The target is thioredoxin domain-containing protein 8: MVQIIKDMDEFSRFLKAAGCKLVVVEFSAKWCGPCKRIYPLVHAMSLQYQNVMFANVDVDDSKELAQTCHIRSVPTFQMFKQTQKVTLYSRIKRAICCNGNGFMSEPIFEFCGADAQKLEVKIQELM

The starting design is a 65-residue minibinder: QLSFLEAFRVAAEVAKEQGGEGGKESAKTLYEFFLRKIRRGKDENAEEVAELIEELEEYFEEQSQ

Predicted complex (target, then binder):
């Protein structure tokens, strides 16, 4: 299922709830024709890949979140994944780099455009 | 894991719900995506997918009348 995310707090909670699962976030807009055209496939993938978390952010409804994630075009897909291993190094790195928000700072993969084939290939690679 | 056929049916229902010219454009995107997968030899259900594509095309043709 595709979760609608409206602000940074929801985004942070969604990433935490995903645990070690791959997270796919689509940034979209109501005026975006390509976003509408790819949505049926994105929805189907969300049901096909049940071990992958899917979210959608409307860049006009959530301007602060879109700005923070450096979104410059729609659709943009960002993928996030937390490792299963929590090492001392990773704890130190998080403590140094994070200002207490507790969410992932960068996606592990990002691309722009309504490329359903690329999306599915990367989901299969990274899941 | 959902089958390739089940994924197509789910996507087709969403395109039908979108309706109108928007739904027609989404349906074309579905055809292109699934036809490409069939041509790459990834789908043993090619005949069933072709039947569903035909059904979806008929649905939107009826909407245009």
């Amino acid at each position: 299922m595709v979760q609608i995310i409206k602000d940074m707090d929801e985004f942070s909670r969604f990433l935490k709830a995903a645990g070690c699962k791959l997270v796919v976030v689509e940034f979209s807009a109501k005026w975006c024709g390509p976003c509408k055209r790819i949505y049926p496939l994105v929805h189907a993938m969300s049901l096909q890949y049940q071990n992958v978390m899917f979210a959608n952010v409307d860049v006009d409804d959530s301007k602060e979140l879109a700005q923070t994630c450096h979104i410059r075009s729609v659709p943009t897909f960002q993928m996030f994944k937390q490792t299963q291993k929590v090492t001392l190094y990773s704890r130190i790195k998080r403590a140094i780099c994070c200002n207490g928000n507790g969410f992932m700072s960068e996606p592990i993969f990002e691309f722009c455009g309504a490329d359903a084939q690329k999306l599915e290939v990367k989901i299969q690679e990274l899941m | 894991q959902l089958s390739f056929l089940e994924a197509f049916r789910v996507a087709a229902e969403v395109a039908k719900e979108q309706g109108g010219e928007g739904g027609k454009e989404s349906a074309k995107t579905l055809y292109e995506f699934f036809l490409r997968k069939i041509r790459r030899g990834k789908d043993e259900n090619a005949e069933e997918v072709a039947e569903l594509i035909e059904e979806l095309e008929e649905y939107f043709e009826e909407q245009s009348q």

The site is mostly helical. One stretch of the target runs from the basic pair K36 and R37, through a largely nonpolar patch around P40, L41, A44 and M45, to L47 and Q48. A second stretch contributes A116, Q117 and E120. The binder lays its first helix along target P40, H43, A44 and L47, while its second spans the surface from R37 across L41 to E120.

Every verdict on binding here is computed from predicted structures, and nothing is measured. Each design mutates the binder and is compared with the reference, the best design so far.

## Design 1: T29→S

We begin with T29→S, and predicted binding is greatly diminished. In the starting design, T29 on helix 2 rests against target R37, whereas the serine variant cannot be placed reliably. Serine keeps the hydroxyl but lacks the methyl group, so the likely loss is packing against the arginine's aliphatic stem.

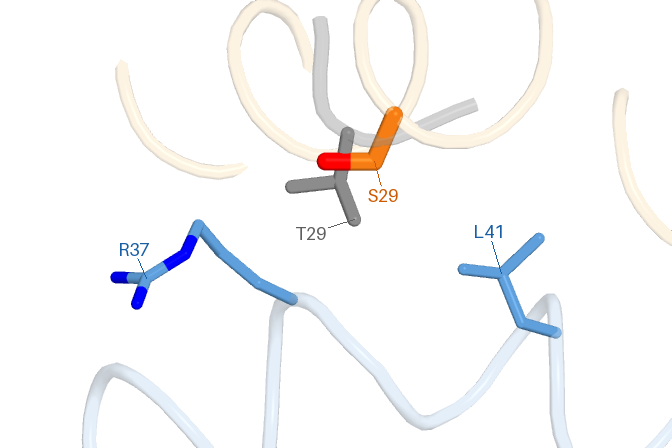
Binder T29→S beside target R37 and L41, with the old side chain in gray, the new one in orange and target residues in blue. The close-ups each come from a single predicted structure, whose polar contacts are dashed; the discussion ignores those that don't recur across predictions.

## Design 2: A15→Q and K37→A

A15→Q with K37→A is predicted to make the binder far less potent than the reference. Binder A15, on helix 1, only grazes target P40, while binder K37, on helix 2, forms a salt bridge with target E120. No convincing complex emerges afterwards. Glutamine may crowd the proline, and alanine cannot pair with a charge, but the two effects cannot be separated.

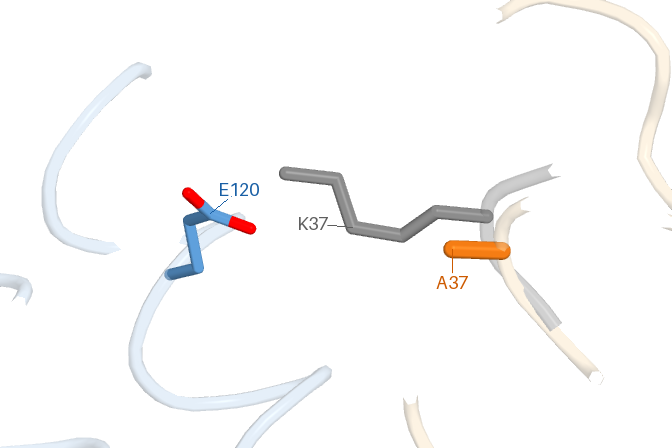
Binder K37→A near target E120, with the variant overlaid on the reference pose.

## Design 3: E25→F and F33→M

For E25→F with F33→M, the model expects binding to fall steeply. Both sit on helix 2, where E25 leans on target R37 and F33 reaches across target L41, M45, A116, Q117 and E120. The variant has no dependable docking. A flexible methionine may be a poor substitute for that broad ring, although the bulky, uncharged newcomer beside target R37 could also be responsible.

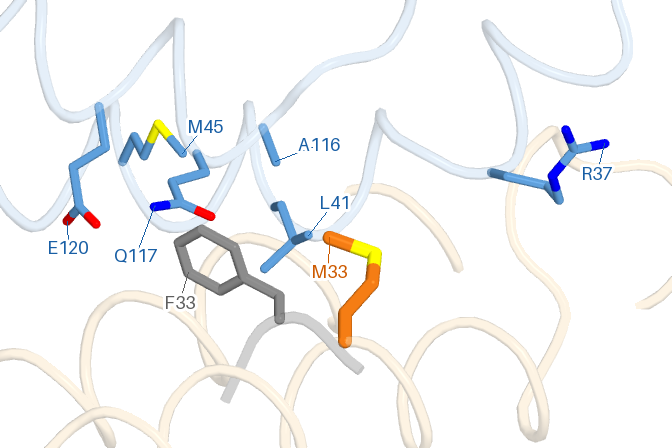
Binder F33→M superposed on the reference pose, with target L41, M45, A116, Q117 and E120.

## Design 4: V14→Y

Predicted affinity after V14→Y is sharply reduced. The valine, on helix 1, nestles against target Y39, P40 and H43, and with tyrosine the binder's placement becomes uncertain. The helix probably runs too close to the target here to admit an aromatic ring.

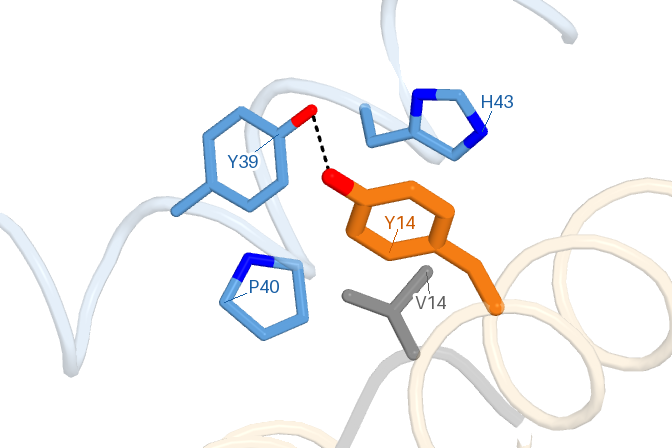
Binder V14→Y with target Y39, P40 and H43.

## Design 5: G22→E

With G22→E, the direction of predicted binding is strongly upward. The glycine, on helix 2, has no lasting contact with the target, but glutamate lies along target K36 and forms a salt bridge with it. That pairing plausibly explains the gain, and replacing a flexible glycine may also steady the helix. This design becomes the reference.

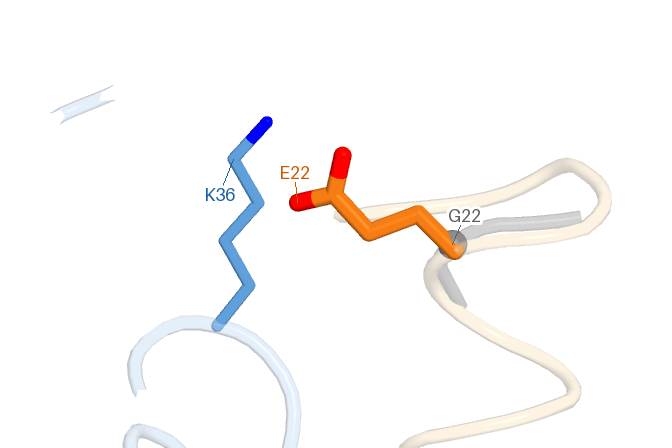
Binder G22→E next to target K36.

## Design 6: L2→P

Next comes L2→P, which greatly weakens modelled binding. L2 sits in the binder's N-terminal loop and covers target L47 and Q48; the proline variant finds no well-defined position. Proline has less reach than leucine and restricts the backbone, and either could undo the packing at this end of the site.

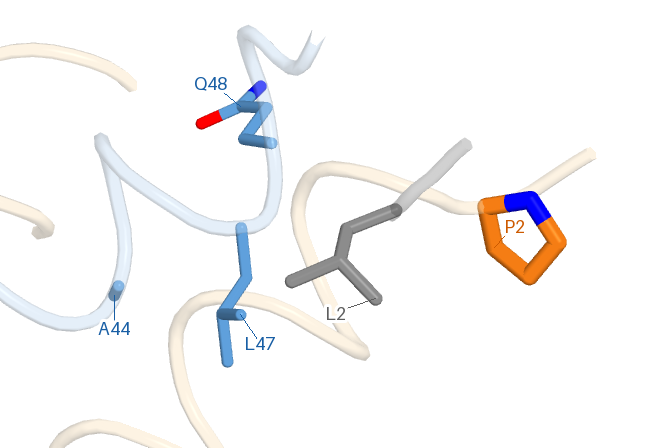
Binder L2→P laid over the reference pose, near target A44, L47 and Q48.

## Design 7: A11→F

A11→F is expected to leave the binder much less potent than the reference. A11, on helix 1, sets its methyl group against target P40, and with phenylalanine there is no trustworthy complex. Where an alanine already reaches the target, there is probably little room for a ring.

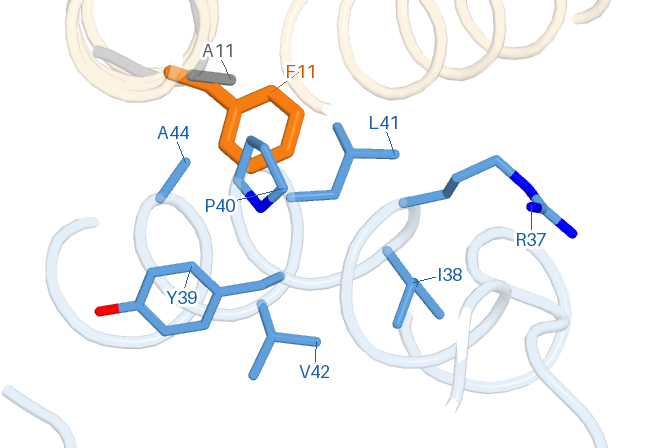
Binder A11→F on the reference pose, with target P40 and neighbours including Y39, L41 and A44.

## Design 8: A11→V

For A11→V, the model expects a large drop in binding. Alanine's fit against target P40 again gives way to an uncertain docking. Valine is only modestly bigger, which suggests a very tight space, though its β-branched shape also suits a helix less well.

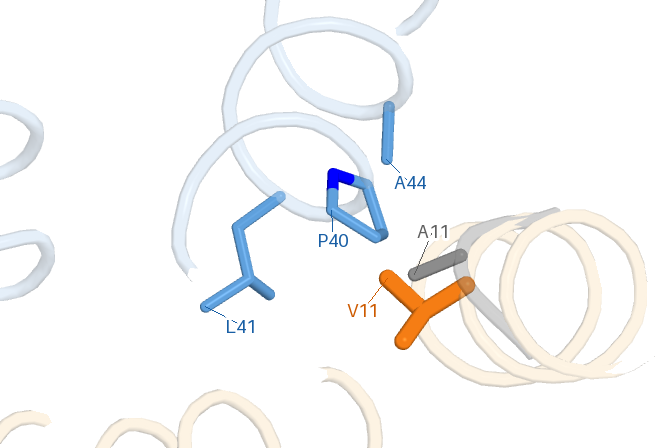
Binder A11→V overlaid on the reference pose, with target P40, L41 and A44.

## Design 9: V14→A and D43→P

Computed affinity after V14→A and D43→P is greatly improved. Where valine touches target Y39, P40 and H43, alanine keeps only P40. Binder position 43 lies in a loop and makes no persistent contact as either aspartate or proline. The contacts alone do not explain the gain: alanine may let helix 1 settle more comfortably, or proline may stiffen the loop. Neither is tested alone, and both pass into the new reference.

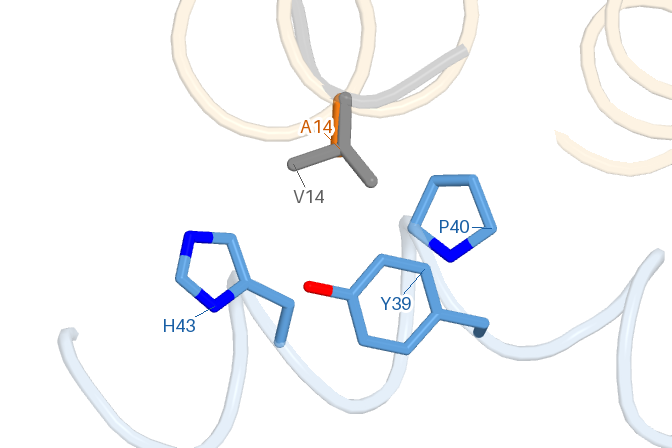
Binder V14→A facing target Y39, P40 and H43.

## Design 10: A14→K

With A14→K, predicted binding heads steeply downward. Lysine keeps alanine's contact with target P40 and also reaches H43. Elsewhere, binder A7 gains packing with target Q48 and binder R40 a salt bridge with target E120, while binder S26 and F34 lose their packing against target R37 and L41, respectively. The long, charged side chain seems to nudge the whole interface into a poorer fit, despite the added contacts.

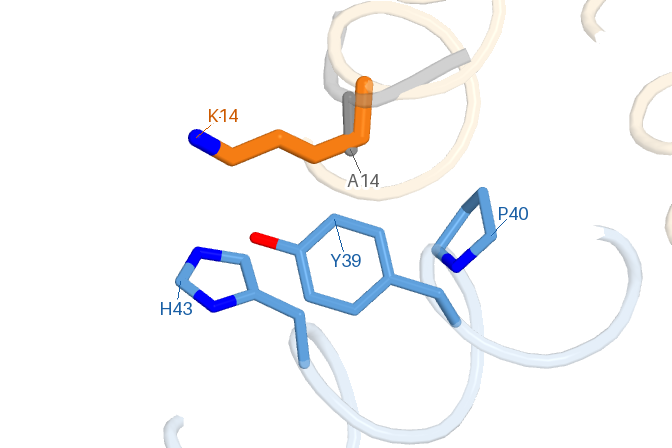
Binder A14→K alongside target Y39, P40 and H43.

## Design 11: L2→R and A15→E

Here L2→R and A15→E are examined together, and predicted binding is much diminished. In the reference, L2 lies against target L47 and Q48, and A15 just brushes target P40. The variant cannot be docked with confidence. Both mutations bring a charge next to nonpolar surface, where shedding water is costly, so either could be at fault.

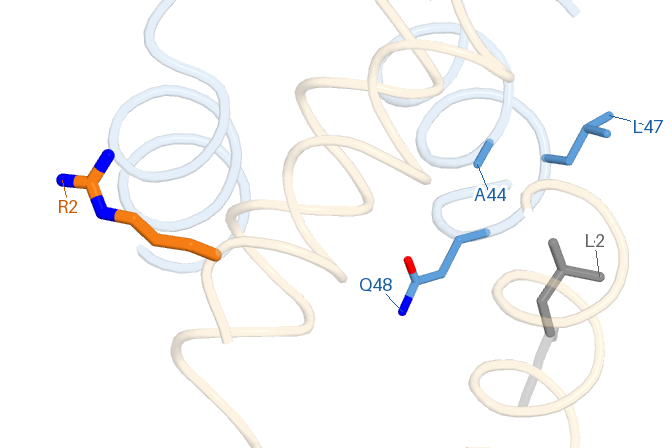
Binder L2→R superposed on the reference pose, beside target A44, L47 and Q48.

## Design 12: A7→F

A7→F is predicted to make the binder more potent than the reference. Alanine at this helix 1 position hardly reaches target A44 and Q48, whereas phenylalanine spreads over target L41, A44, M45 and Q48. Binder L2 also gains a backbone hydrogen bond to target Q48, although binder F34 loses touch with target L41. The ring appears to fill vacant space over a hydrophobic patch, and F7 is carried forward.

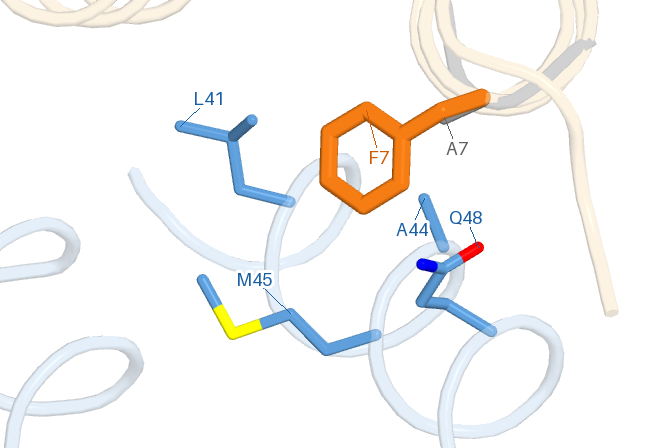
Binder A7→F among target L41, A44, M45 and Q48.

## Design 13: A11→I

For A11→I, the model expects binding to fall a long way. A11 still rests on target P40 in the reference, and isoleucine leaves the complex poorly defined. Together with the phenylalanine and valine variants, this suggests that extra hydrophobic surface cannot make up for extra bulk here.

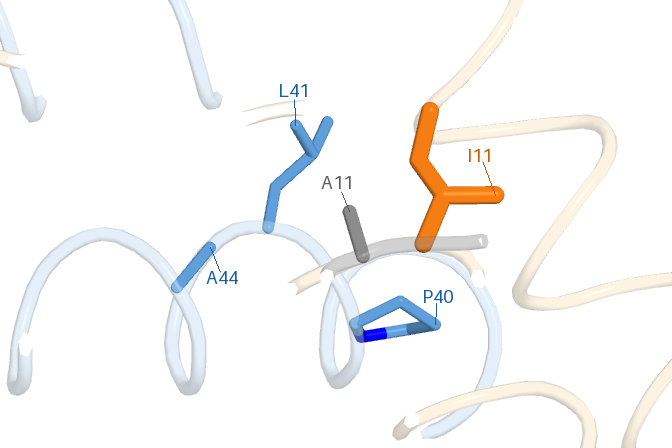
Binder A11→I laid over the reference pose, with target P40, L41 and A44.

## Design 14: L2→R and A11→V

Expected affinity after L2→R and A11→V is greatly reduced. L2 now offers both packing against target L47 and Q48 and its backbone hydrogen bond, while A11 meets target P40. No reliable arrangement survives the pair of mutations. A11→V is damaging by itself in design 8, so this says little about the arginine.

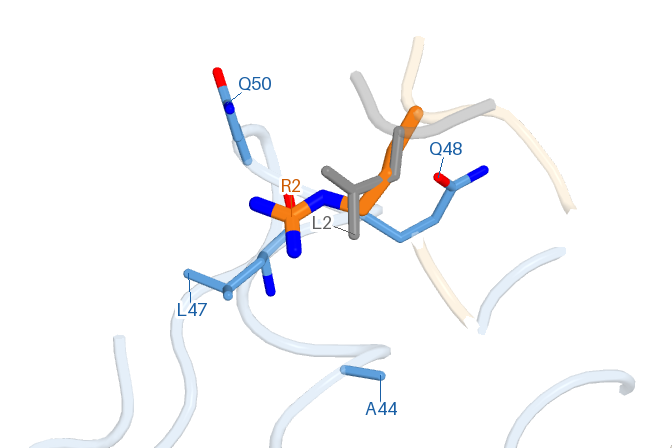
Binder L2→R on the reference pose, near target A44, L47, Q48 and Q50.

## Design 15: L30→Y and R36→K

With L30→Y and R36→K, the computed trend in binding is sharply downward. On helix 2, L30 meets target L41, and binder R36 both lies against target Q117 and hydrogen bonds to it. The variant's position on the target is unresolved. Tyrosine may be too large and polar for a contact between leucines, and lysine keeps the charge but lacks arginine's reach and hydrogen-bonding geometry. Either or both may matter.

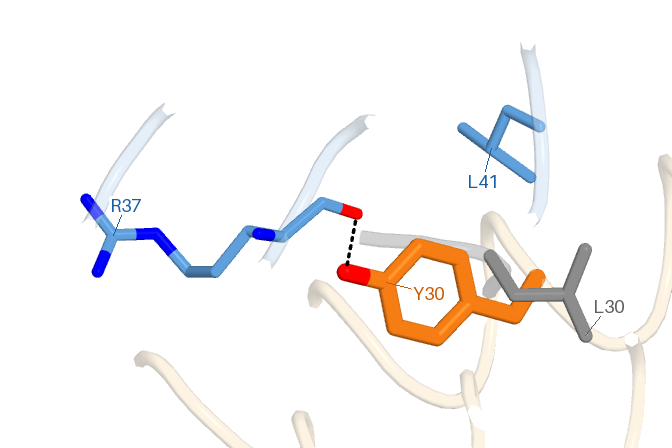
Binder L30→Y beside target R37 and L41.

## Design 16: E25→A

Here the mutation is E25→A, and predicted binding is essentially unaffected. Alanine at this helix 2 position touches target R37, as glutamate does, so the negative charge seems to add little. The reference stays as it is, with E25.

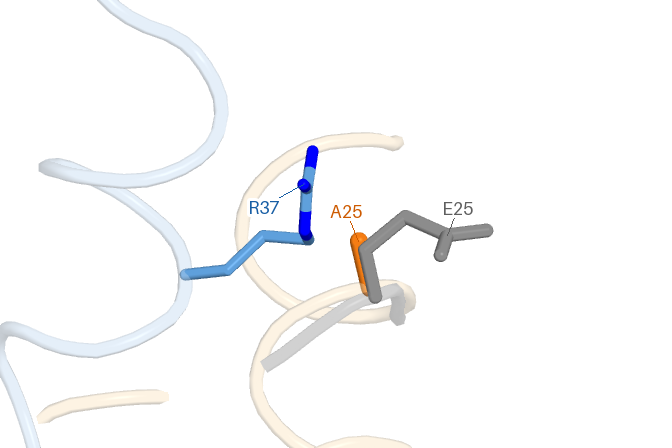
Binder E25→A next to target R37.

## The best design and what the target wants

Design 12 ranks best, with predicted binding far above that of the start. It carries A7→F, V14→A, G22→E and D43→P.

Its sequence is: QLSFLEFFRVAAEAAKEQGGEEGKESAKTLYEFFLRKIRRGKPENAEEVAELIEELEEYFEEQSQ

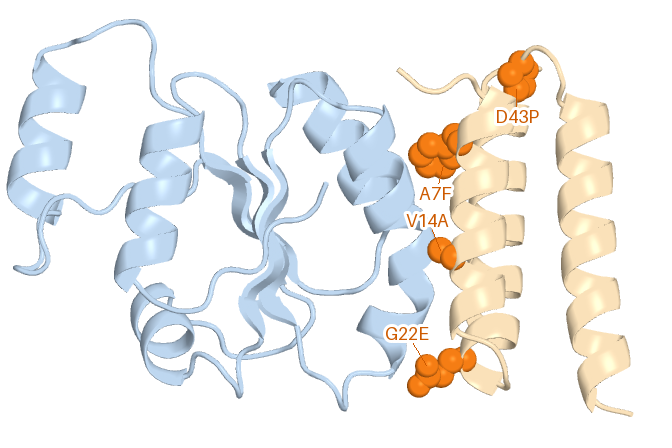
The whole final complex, with the target in pale blue, the binder in pale orange and the side chains that differ from the start as orange spheres.

The predictions favor hydrophobic cover from target L41 to Q48. Binder F7 supplies an aromatic ring there, accompanied by V10 on target A44 and L47, L2 on target L47 and Q48, and L30 on target L41. Binder F33 links this patch to target A116 and Q117. The case for F7 and L2 rests on single mutations, while L30 and F33 are changed only in pairs and V10 is untested.

Around target P40, they favor small side chains, with alanine at binder positions 11, 14 and 15. The evidence is firmest at 11 and weakest at 15, which never changes alone.

At the edges, they favor polar partners. Binder E22 pairs with target K36, binder Q18 and S26 hydrogen bond to the nearby target backbone, and threonine is preferred to serine at binder position 29, against target R37. Binder position 25 accepts glutamate or alanine. Across the site, the best design keeps binder R36 on target Q117 and binder K37 on target E120, though neither contribution is isolated.

The changes to avoid, by these predictions, are proline at binder position 2, trimming T29, probably placing charges against the nonpolar patch, and above all adding bulk opposite target P40.